# Mutations in an antibody Fv modelled against a helix-turn-helix regulator

The target was a helix-turn-helix transcriptional regulator from Bacteroidales.

Target sequence: MAEKNLNRIKVMLAEKGKTNKWLAEKLGRDQATISKWCTNACQPPLEALIQIAQCLEVDIKELIRVPEHNPYKEL

Starting Fv, numbered sequentially along each chain: VH: QVQLVQSGAEVKKPGASVKVSCKASGYTDTFNPFHWVRQAPGQGLEWMGWIQPPFGNTNYAQKVQGRVTMTADTSTSTAYMDLRSLRSDDTAVYYCARSDDDISPFVWGQGTTVTVSS VL: DIVMTQTPLSLSVTPGQPASISCKSSQSLLDDEGNIDLYWYLQKPGQPPQLLIYEASNRFSGVPDRFSGSGSGTDFTLKISRVEAEDVGIYYCMQDLRIPYTFGQGTKVEIK

Here is the predicted structure of the unmutated complex.
């Protein structure tokens, strides 16, 4: 199974000193779902990503792994 | 410092509905869900579900799924639990509970007695 | 659903003597971050539950040090080193690892 490191949720939680359980509580969502997002086993829907940014008080782009170069444009 | 104050006791007939309110004060963070837990006379505690106020996310215990609606009004810091199609076995004390941010688990309201009898 | 089983269901204690309450869960309460999602509450007569112990072993603020929690996995214990009159009530364990959140049946503690 290919793992995609598309989100930085776990990185931002660690930087803020917060746990998966804390985030699950703040979002009103199941803890198992938050764990899957944090490992990048699956990705949050856009609405959840916005809510995560609000809870963590970070710019939403901090939650997304943005590559330095766009491979499509380099082709 | 943190406090949950619930609405008063209710007496209802089977088939009716009840709506219990829970007003929060003293919380520094308004994102924590309101949980609802009930306790039938002489029985233990039964978790019913939660409502997360700003986002509106809910989860309901299967036993009450389809009969309960939990809502919140962020402007008044008040949560509501609406239980429909009441049965005699819904007679219980209904508690709201809410964690305080960064500290821990539930602070509990004083409870609301709901009596369902013919 | 995670079933929480408490023993004993009733306990009569001479003042100043220790008390011990067991809680067993039907599955491990260890979460993916290494925390134990087990809590102890005391419900005094006519009152809502109040938190005593969070994450199996941590006393909540203001809880006397005569209360202690221990255990891991599926087996948990609440101990009261010297029971006082104010400790009378029903003690519940609770898990919040999985929905629905579930409680033990309760252990009624009385002074004899």
């Amino acid at each position: 199974m290919a793992e995609k490191n598309l989100n930085r949720i776990k990185v931002m939680l660690a930087e803020k000193g917060k746990t998966n359980k804390w985030l699950a509580e703040k979002l009103g969502r199941d803890q198992a779902t938050i764990s899957k997002w944090c490992t990048n086993a699956c990705q949050p829907p856009l609405e959840a990503l916005i809510q995560i940014a609000q809870c963590l008080e970070v710019d939403i782009k901090e939650l997304i792994r943005v590559p330095e170069h766009n491979p499509y444009k380099e082709l | 410092q943190v406090q949950l104050v619930q609405s008063g006791a209710e007496v209802k007939k089977p088939g009716a509905s009840v709506k219990v309110s829970c007003k929060a004060s003293g919380y520094t963070d308004t994102f924590n869900p309101f949980h609802w837990v009930r306790q039938a006379p002489g029985q233990g505690l039964e978790w019913m579900g939660w409502i997360q106020p700003p986002f509106g996310n809910t989860n309901y215990a299967q036993k009450v799924q389809g009969r309960v609606t939990m809502t919140a009004d962020t402007s008044t810091s008040t949560a509501y639990m609406d239980l429909r199609s009441l049965r005699s076995d819904d007679t219980a004390v209904y508690y709201c509970a809410r964690s305080d941010d960064d500290i821990s688990p539930f602070v509990w309201g004083q409870g609301t007695t709901v009596t369902v009898s013919s | 659903d995670i079933v929480m089983t408490q023993t004993p269901l009733s306990l009569s204690v001479t003042p100043g003597q220790p008390a011990s309450i067991s809680c067993k869960s039907s599955q491990s309460l260890l979460d993916d971050e290494g925390n134990i999602d087990l809590y102890w509450y005391l419900q005094k007569p006519g009152q809502p539950p109040q938190l005593l112990i969070y994450e199996a072993s941590n006393r909540f603020s203001g809880v006397p040090d005569r209360f202690s929690g221990s255990g891991s996995g599926t087996d948990f214990t609440l101990k009261i080193s010297r029971v006082e009159a104010e400790d009378v009530g029903i003690y519940y364990c609770m898990q919040d690892l999985r929905i629905p959140y579930t409680f033990g049946q309760g252990t009624k503690v009385e002074i004899k």

All structures and outcomes below reflect how a prediction model saw the interface, and none was measured in a laboratory.

## Trial 1: light-chain I99L

Light-chain I99L, in CDR-L3, was predicted to leave binding about the same, so the starting design remained the template. Leucine rested against target Asp30 as isoleucine had, suggesting that either aliphatic shape fitted. Elsewhere, heavy-chain Asp102 gained contact with target Trp22, while heavy-chain Ser99 and Asp101 lost their polar links to target Glu25 and Lys26, respectively.

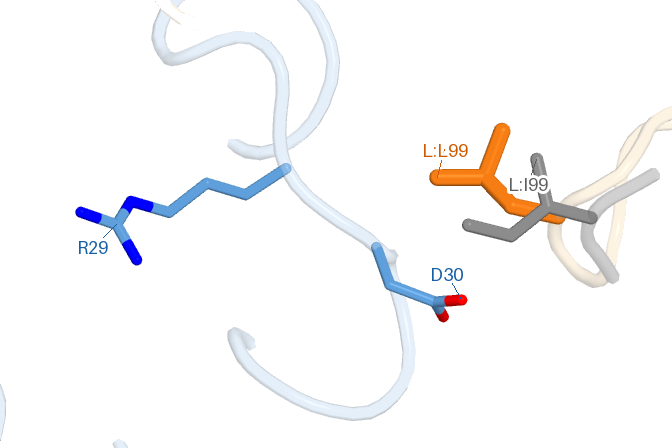
Light-chain I99L, with the old side chain in gray, the new one in orange, and target Arg29 and Asp30 in blue. In every panel, a dashed line is a polar contact in that particular model; some don't hold up in repeat predictions, and the text doesn't count them.

## Trial 2: light-chain E33Y

The light-chain E33Y variant was expected to be a weaker binder and was dropped. In CDR-L1, Glu33 had lain against target Thr19 and Asn20 and hydrogen-bonded to the backbone of Asn20 and Lys21. Tyrosine kept most of this and added a hydrogen bond to Asn20, but lost the bond to Lys21. A carboxylate probably suited this site better, since the start of a helix exposes backbone NH groups.

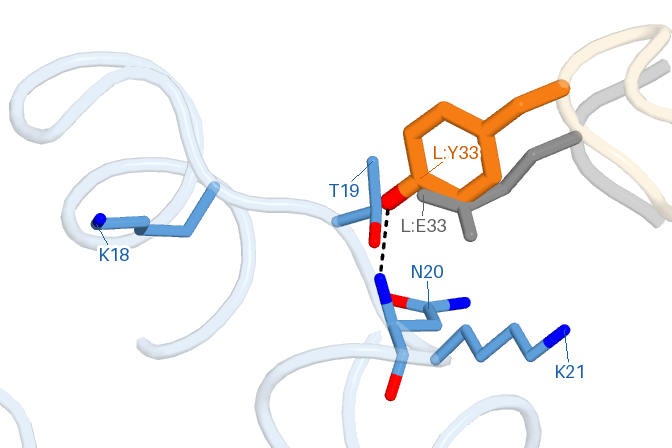
Light-chain E33Y beside target Lys18, Thr19, Asn20 and Lys21.

## Trial 3: heavy-chain F55Q + light-chain Y39Q + D96Q

Combining heavy-chain F55Q with light-chain Y39Q + D96Q was predicted to impair binding severely. In the template, heavy-chain Phe55 covered target Leu27, Gln51, Gln54 and Cys55, while light-chain Tyr39 and Asp96 held target Lys21 by a hydrogen bond and a salt bridge. The variant could not be placed reliably on the target. Losing aromatic packing or a complementary charge could explain this, but the mutations were not tested separately.

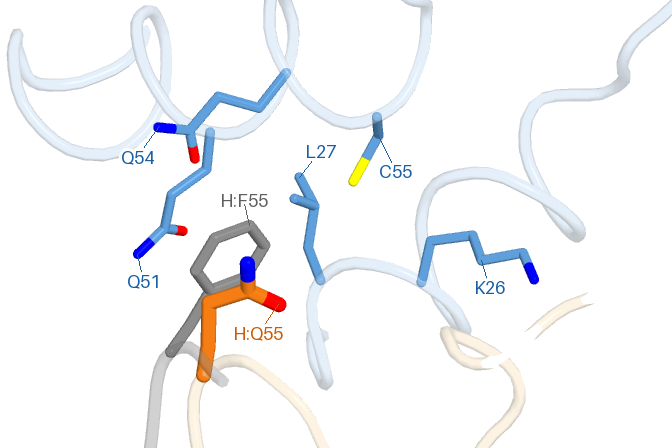
Heavy-chain F55Q with target Lys26, Leu27, Gln51, Gln54 and Cys55.

## Trial 4: heavy-chain S99Y

Predicted binding hardly changed with heavy-chain S99Y in CDR-H3, and the mutation was not kept. Serine's hydrogen bond to target Glu25 gave way to tyrosine packing against the same residue. Heavy-chain His35 now hydrogen-bonded to Glu25 and heavy-chain Ile103 met target Trp22, although heavy-chain Asp101 lost its salt bridge to target Lys26. The gains and losses may have cancelled.

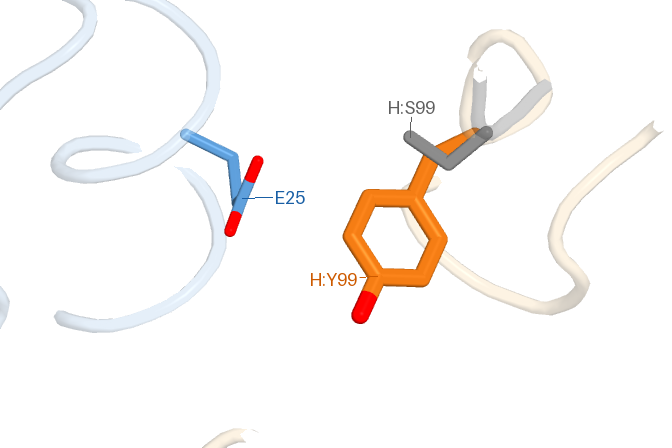
Heavy-chain S99Y next to target Glu25.

## Trial 5: heavy-chain F55L + light-chain D32N + Y39D

A much weaker binder was expected from heavy-chain F55L with light-chain D32N + Y39D, and the template stood. Leucine still reached target Leu27 and Gln51, but no longer Gln54 or Cys55. Light-chain Asn32 preserved the hydrogen bond to target Ser35, whereas light-chain Asp39 lost tyrosine's bond to target Lys21 despite its complementary charge. Shorter reach at heavy-chain 55 and light-chain 39 was a plausible cause, though neither was isolated.

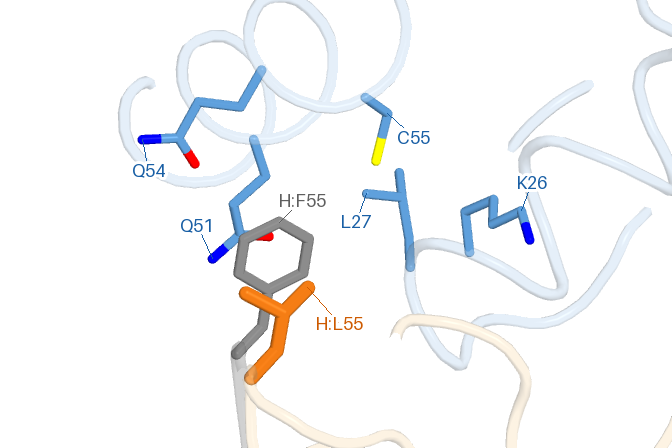
Heavy-chain F55L with target Lys26, Leu27, Gln51, Gln54 and Cys55.

## Trial 6: light-chain L97I

Light-chain L97I made no appreciable difference to predicted binding and was not adopted. Both side chains only grazed target Gln31, so moving the branch point at this CDR-L3 position apparently had little to disturb.

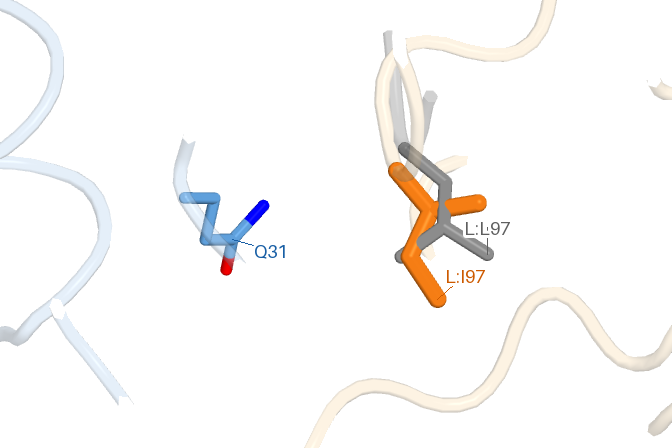
Light-chain L97I near target Gln31.

## Trial 7: heavy-chain N57Y

Heavy-chain N57Y, in CDR-H2, was predicted to impair binding and was set aside. Asparagine had hydrogen-bonded to the backbone of target Leu27, whereas tyrosine lay against target Gln51 and bonded to it. Heavy-chain Ser99 also lost its bond to target Glu25. The new side-chain contact seemed a poor exchange for a compact amide fitted to the target backbone.

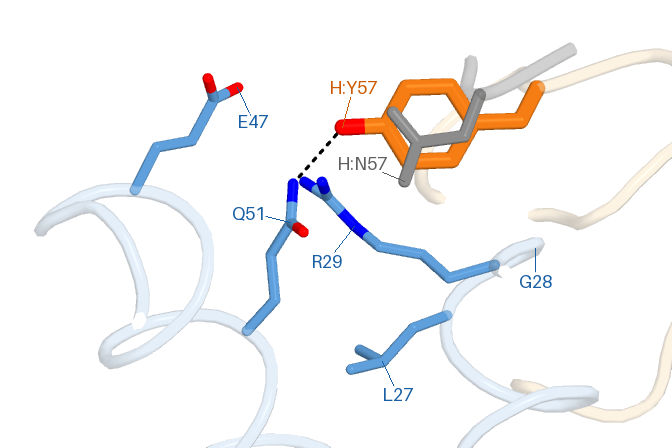
Heavy-chain N57Y among target Leu27, Gly28, Arg29, Glu47 and Gln51.

## Trial 8: heavy-chain F31Y + light-chain E33D + N35Y

Combining heavy-chain F31Y with light-chain E33D + N35Y was predicted to improve binding, and this variant became the template. Heavy-chain Tyr31 retained phenylalanine's contacts with target Lys26 and Cys55. Light-chain Asp33 kept glutamate's packing and backbone hydrogen bonds at target Thr19 to Lys21, using a shorter side chain.

Light-chain Tyr35 brushed target Thr19, where asparagine had made no lasting contact, and light-chain Asp96 gained a backbone hydrogen bond with target Gln31. A less flexible carboxylate or the added peripheral contact may have helped, but no single mutation could be credited.

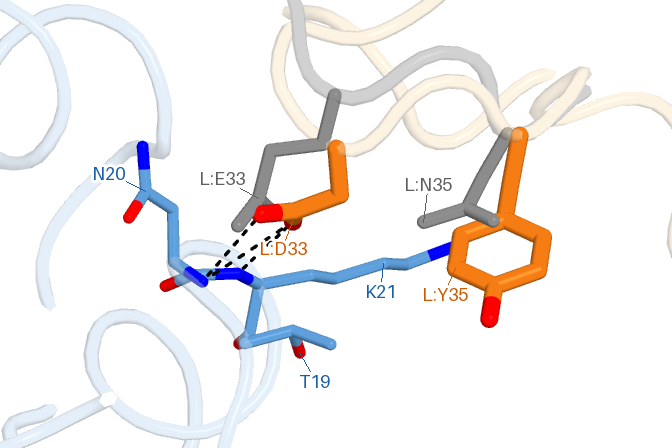
Light-chain E33D + N35Y beside target Thr19, Asn20 and Lys21.

## Trial 9: heavy-chain W50Q + Q52K + light-chain D33T

With heavy-chain W50Q + Q52K and light-chain D33T, the Fv was expected to be a far weaker binder than the new template. Heavy-chain Trp50 and Gln52 had hydrogen-bonded to the backbone of target Gly28 and Lys26, respectively, and together covered Leu27 to Arg29. Light-chain Asp33 had held the backbone of target Asn20 and Lys21. No dependable binding geometry emerged, possibly because both backbone-binding regions were altered at once.

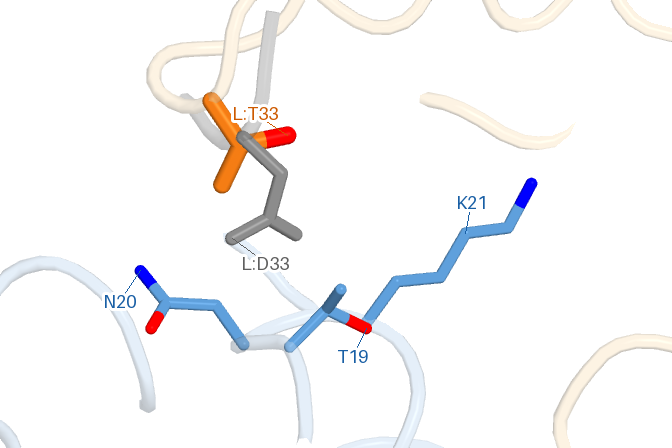
Light-chain D33T, overlaid on the template's pose, with target Thr19, Asn20 and Lys21.

## Trial 10: heavy-chain N57D

Heavy-chain N57D alone was predicted to impair binding greatly. The template's asparagine touched target Gly28 and hydrogen-bonded to the backbone of target Leu27, while the variant's placement was too uncertain to assign contacts. Aspartate has nearly the same shape but normally cannot donate a hydrogen bond, so it may have faced a backbone carbonyl with an unfavorable charge. Together with N57Y, this pointed to a need for a small, neutral donor.

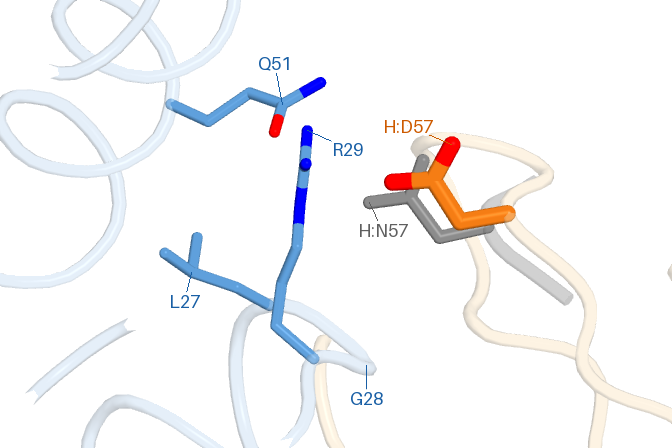
Heavy-chain N57D with target Leu27, Gly28, Arg29 and Gln51.

## Trial 11: light-chain D31L

The CDR-L1 mutation light-chain D31L was expected to give a much weaker binder and was discarded. Aspartate had only skimmed target Lys21 and Gln31. Leucine settled against Gln31, and light-chain Leu97 gained backbone hydrogen bonds with target Gln31 and Ala32.

However, light-chain Asp33 lost its contact with target Thr19 and its bond to the Lys21 backbone, and heavy-chain Asn57 no longer touched target Gly28. A small polar residue at light-chain 31 may therefore have helped position the loop carrying Asp33.

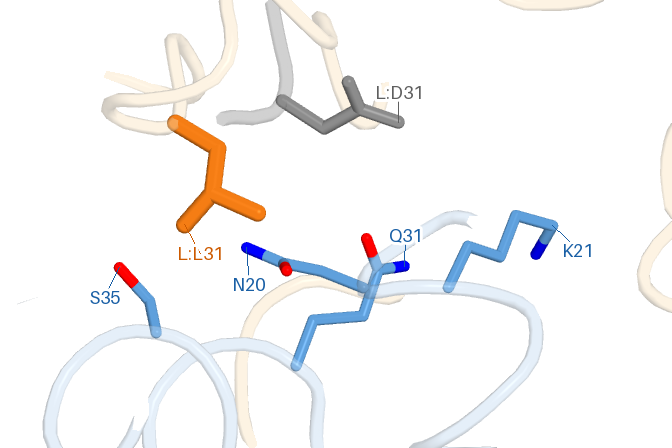
Light-chain D31L with target Asn20, Lys21, Gln31 and Ser35.

## Trial 12: heavy-chain P33H + light-chain D33Q + D37H

Heavy-chain P33H with light-chain D33Q + D37H was predicted to impair binding sharply, leaving the template unchanged. Heavy-chain Pro33 had rested on target Glu25. Light-chain Asp33 had bound the backbone of target Asn20 and Lys21, and light-chain Asp37 had formed a salt bridge with Lys21 and a hydrogen bond with target Gln31. The variant gave no reliable complex. Removing carboxylates near Lys21 and replacing a compact proline could each have contributed.

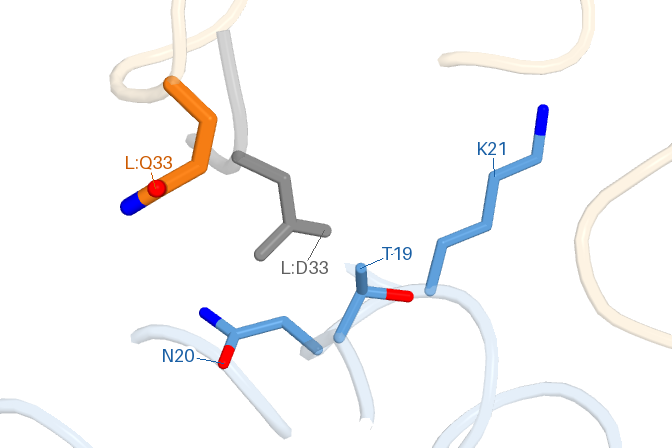
Light-chain D33Q, overlaid on the template's pose, with target Thr19, Asn20 and Lys21.

## Trial 13: heavy-chain P54V

The heavy-chain P54V variant was expected to be a stronger binder and became the template. Neither proline nor valine made persistent contact with the target, and the only change noted elsewhere was that heavy-chain Tyr31 stopped touching target Lys26. The contacts thus did not explain the gain, although removing proline might have relaxed CDR-H2 beside heavy-chain Phe55.

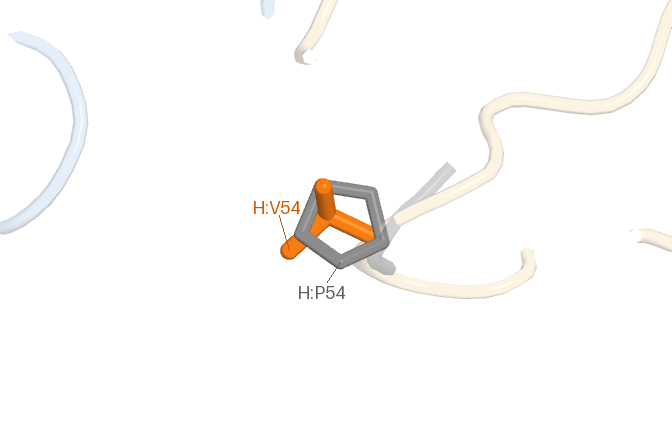
Heavy-chain P54V, with no target residue close enough to be drawn.

## Trial 14: light-chain D31N

Binding was predicted to stay much the same with light-chain D31N, so aspartate was retained. Asparagine made the same glancing contacts with target Lys21 and Gln31. Set beside D31L, this suggested that polarity and shape mattered more here than charge.

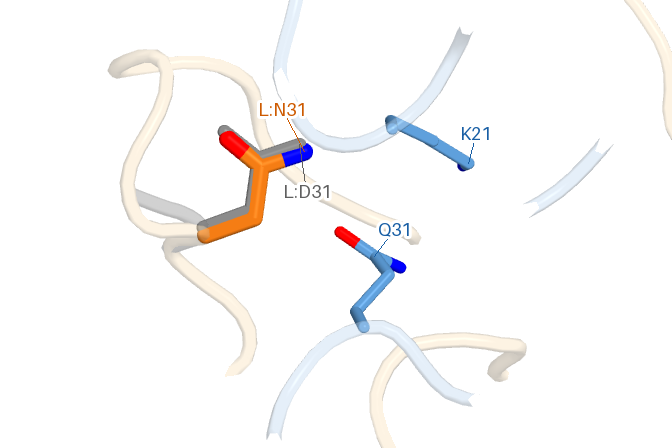
Light-chain D31N near target Lys21 and Gln31.

## Trial 15: heavy-chain T58V

Heavy-chain T58V was expected to bind about as well as the template and was not carried forward. Neither residue at this CDR-H2 position engaged the target consistently, and exchanging a hydroxyl for a methyl group appeared to be tolerated.

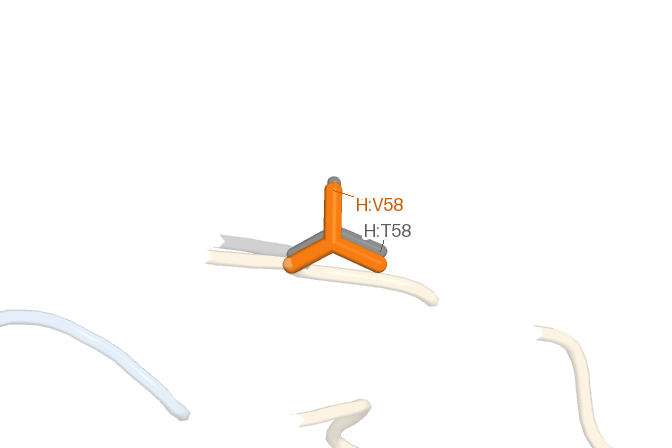
Heavy-chain T58V, with no target residue near enough to be shown.

## Final design: heavy-chain F31Y + P54V + light-chain E33D + N35Y

The best design carried the mutations of trials 8 and 13 and was expected to be a much stronger binder than the starting Fv.

Final sequence: VH: QVQLVQSGAEVKKPGASVKVSCKASGYTDTYNPFHWVRQAPGQGLEWMGWIQPVFGNTNYAQKVQGRVTMTADTSTSTAYMDLRSLRSDDTAVYYCARSDDDISPFVWGQGTTVTVSS VL: DIVMTQTPLSLSVTPGQPASISCKSSQSLLDDDGYIDLYWYLQKPGQPPQLLIYEASNRFSGVPDRFSGSGSGTDFTLKISRVEAEDVGIYYCMQDLRIPYTFGQGTKVEIK

Its interface was predicted with confidence and preserved most of the original contacts. Additions included a salt bridge from light-chain Asp33 to target Lys10 and a hydrogen bond from heavy-chain Asn57 to target Gln51.

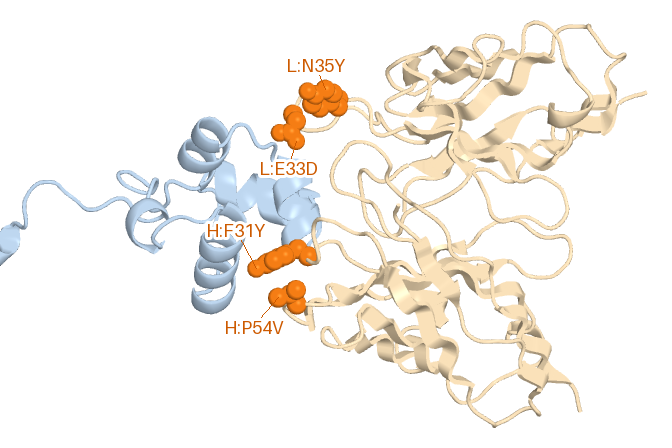
The final complex, with the target in pale blue, the Fv in pale orange and the side chains that differ from the start as orange spheres.

## What the predictions favored

In the light chain, the predictions favored a carboxylate at position 33 against the backbone of target Asn20 and Lys21, with aspartate in the best design. They also favored keeping light-chain Asp37, Tyr39 and Asp96 around the charge of target Lys21, although these were changed only in combinations. Light-chain 31 suited a small polar residue, charged or neutral.

In the heavy chain, they favored the neutral amide of Asn57 at the backbone of target Leu27. Combined mutations gave less direct support for the hydrogen-bond donors Trp50 and Gln52 along target Lys26 to Gly28, and for aromatic Phe55 across target Leu27, Gln51, Gln54 and Cys55. Valine was preferred to proline at heavy-chain 54, despite having no steady contact.

Conservative changes at light-chain 97 and 99 and heavy-chain 58 were tolerated, as was tyrosine at heavy-chain 99. The predictions argued against tyrosine or aspartate at heavy-chain 57, leucine at light-chain 31 and tyrosine at light-chain 33. More generally, they disfavored gaining new contacts at the expense of existing hydrogen bonds to the target backbone.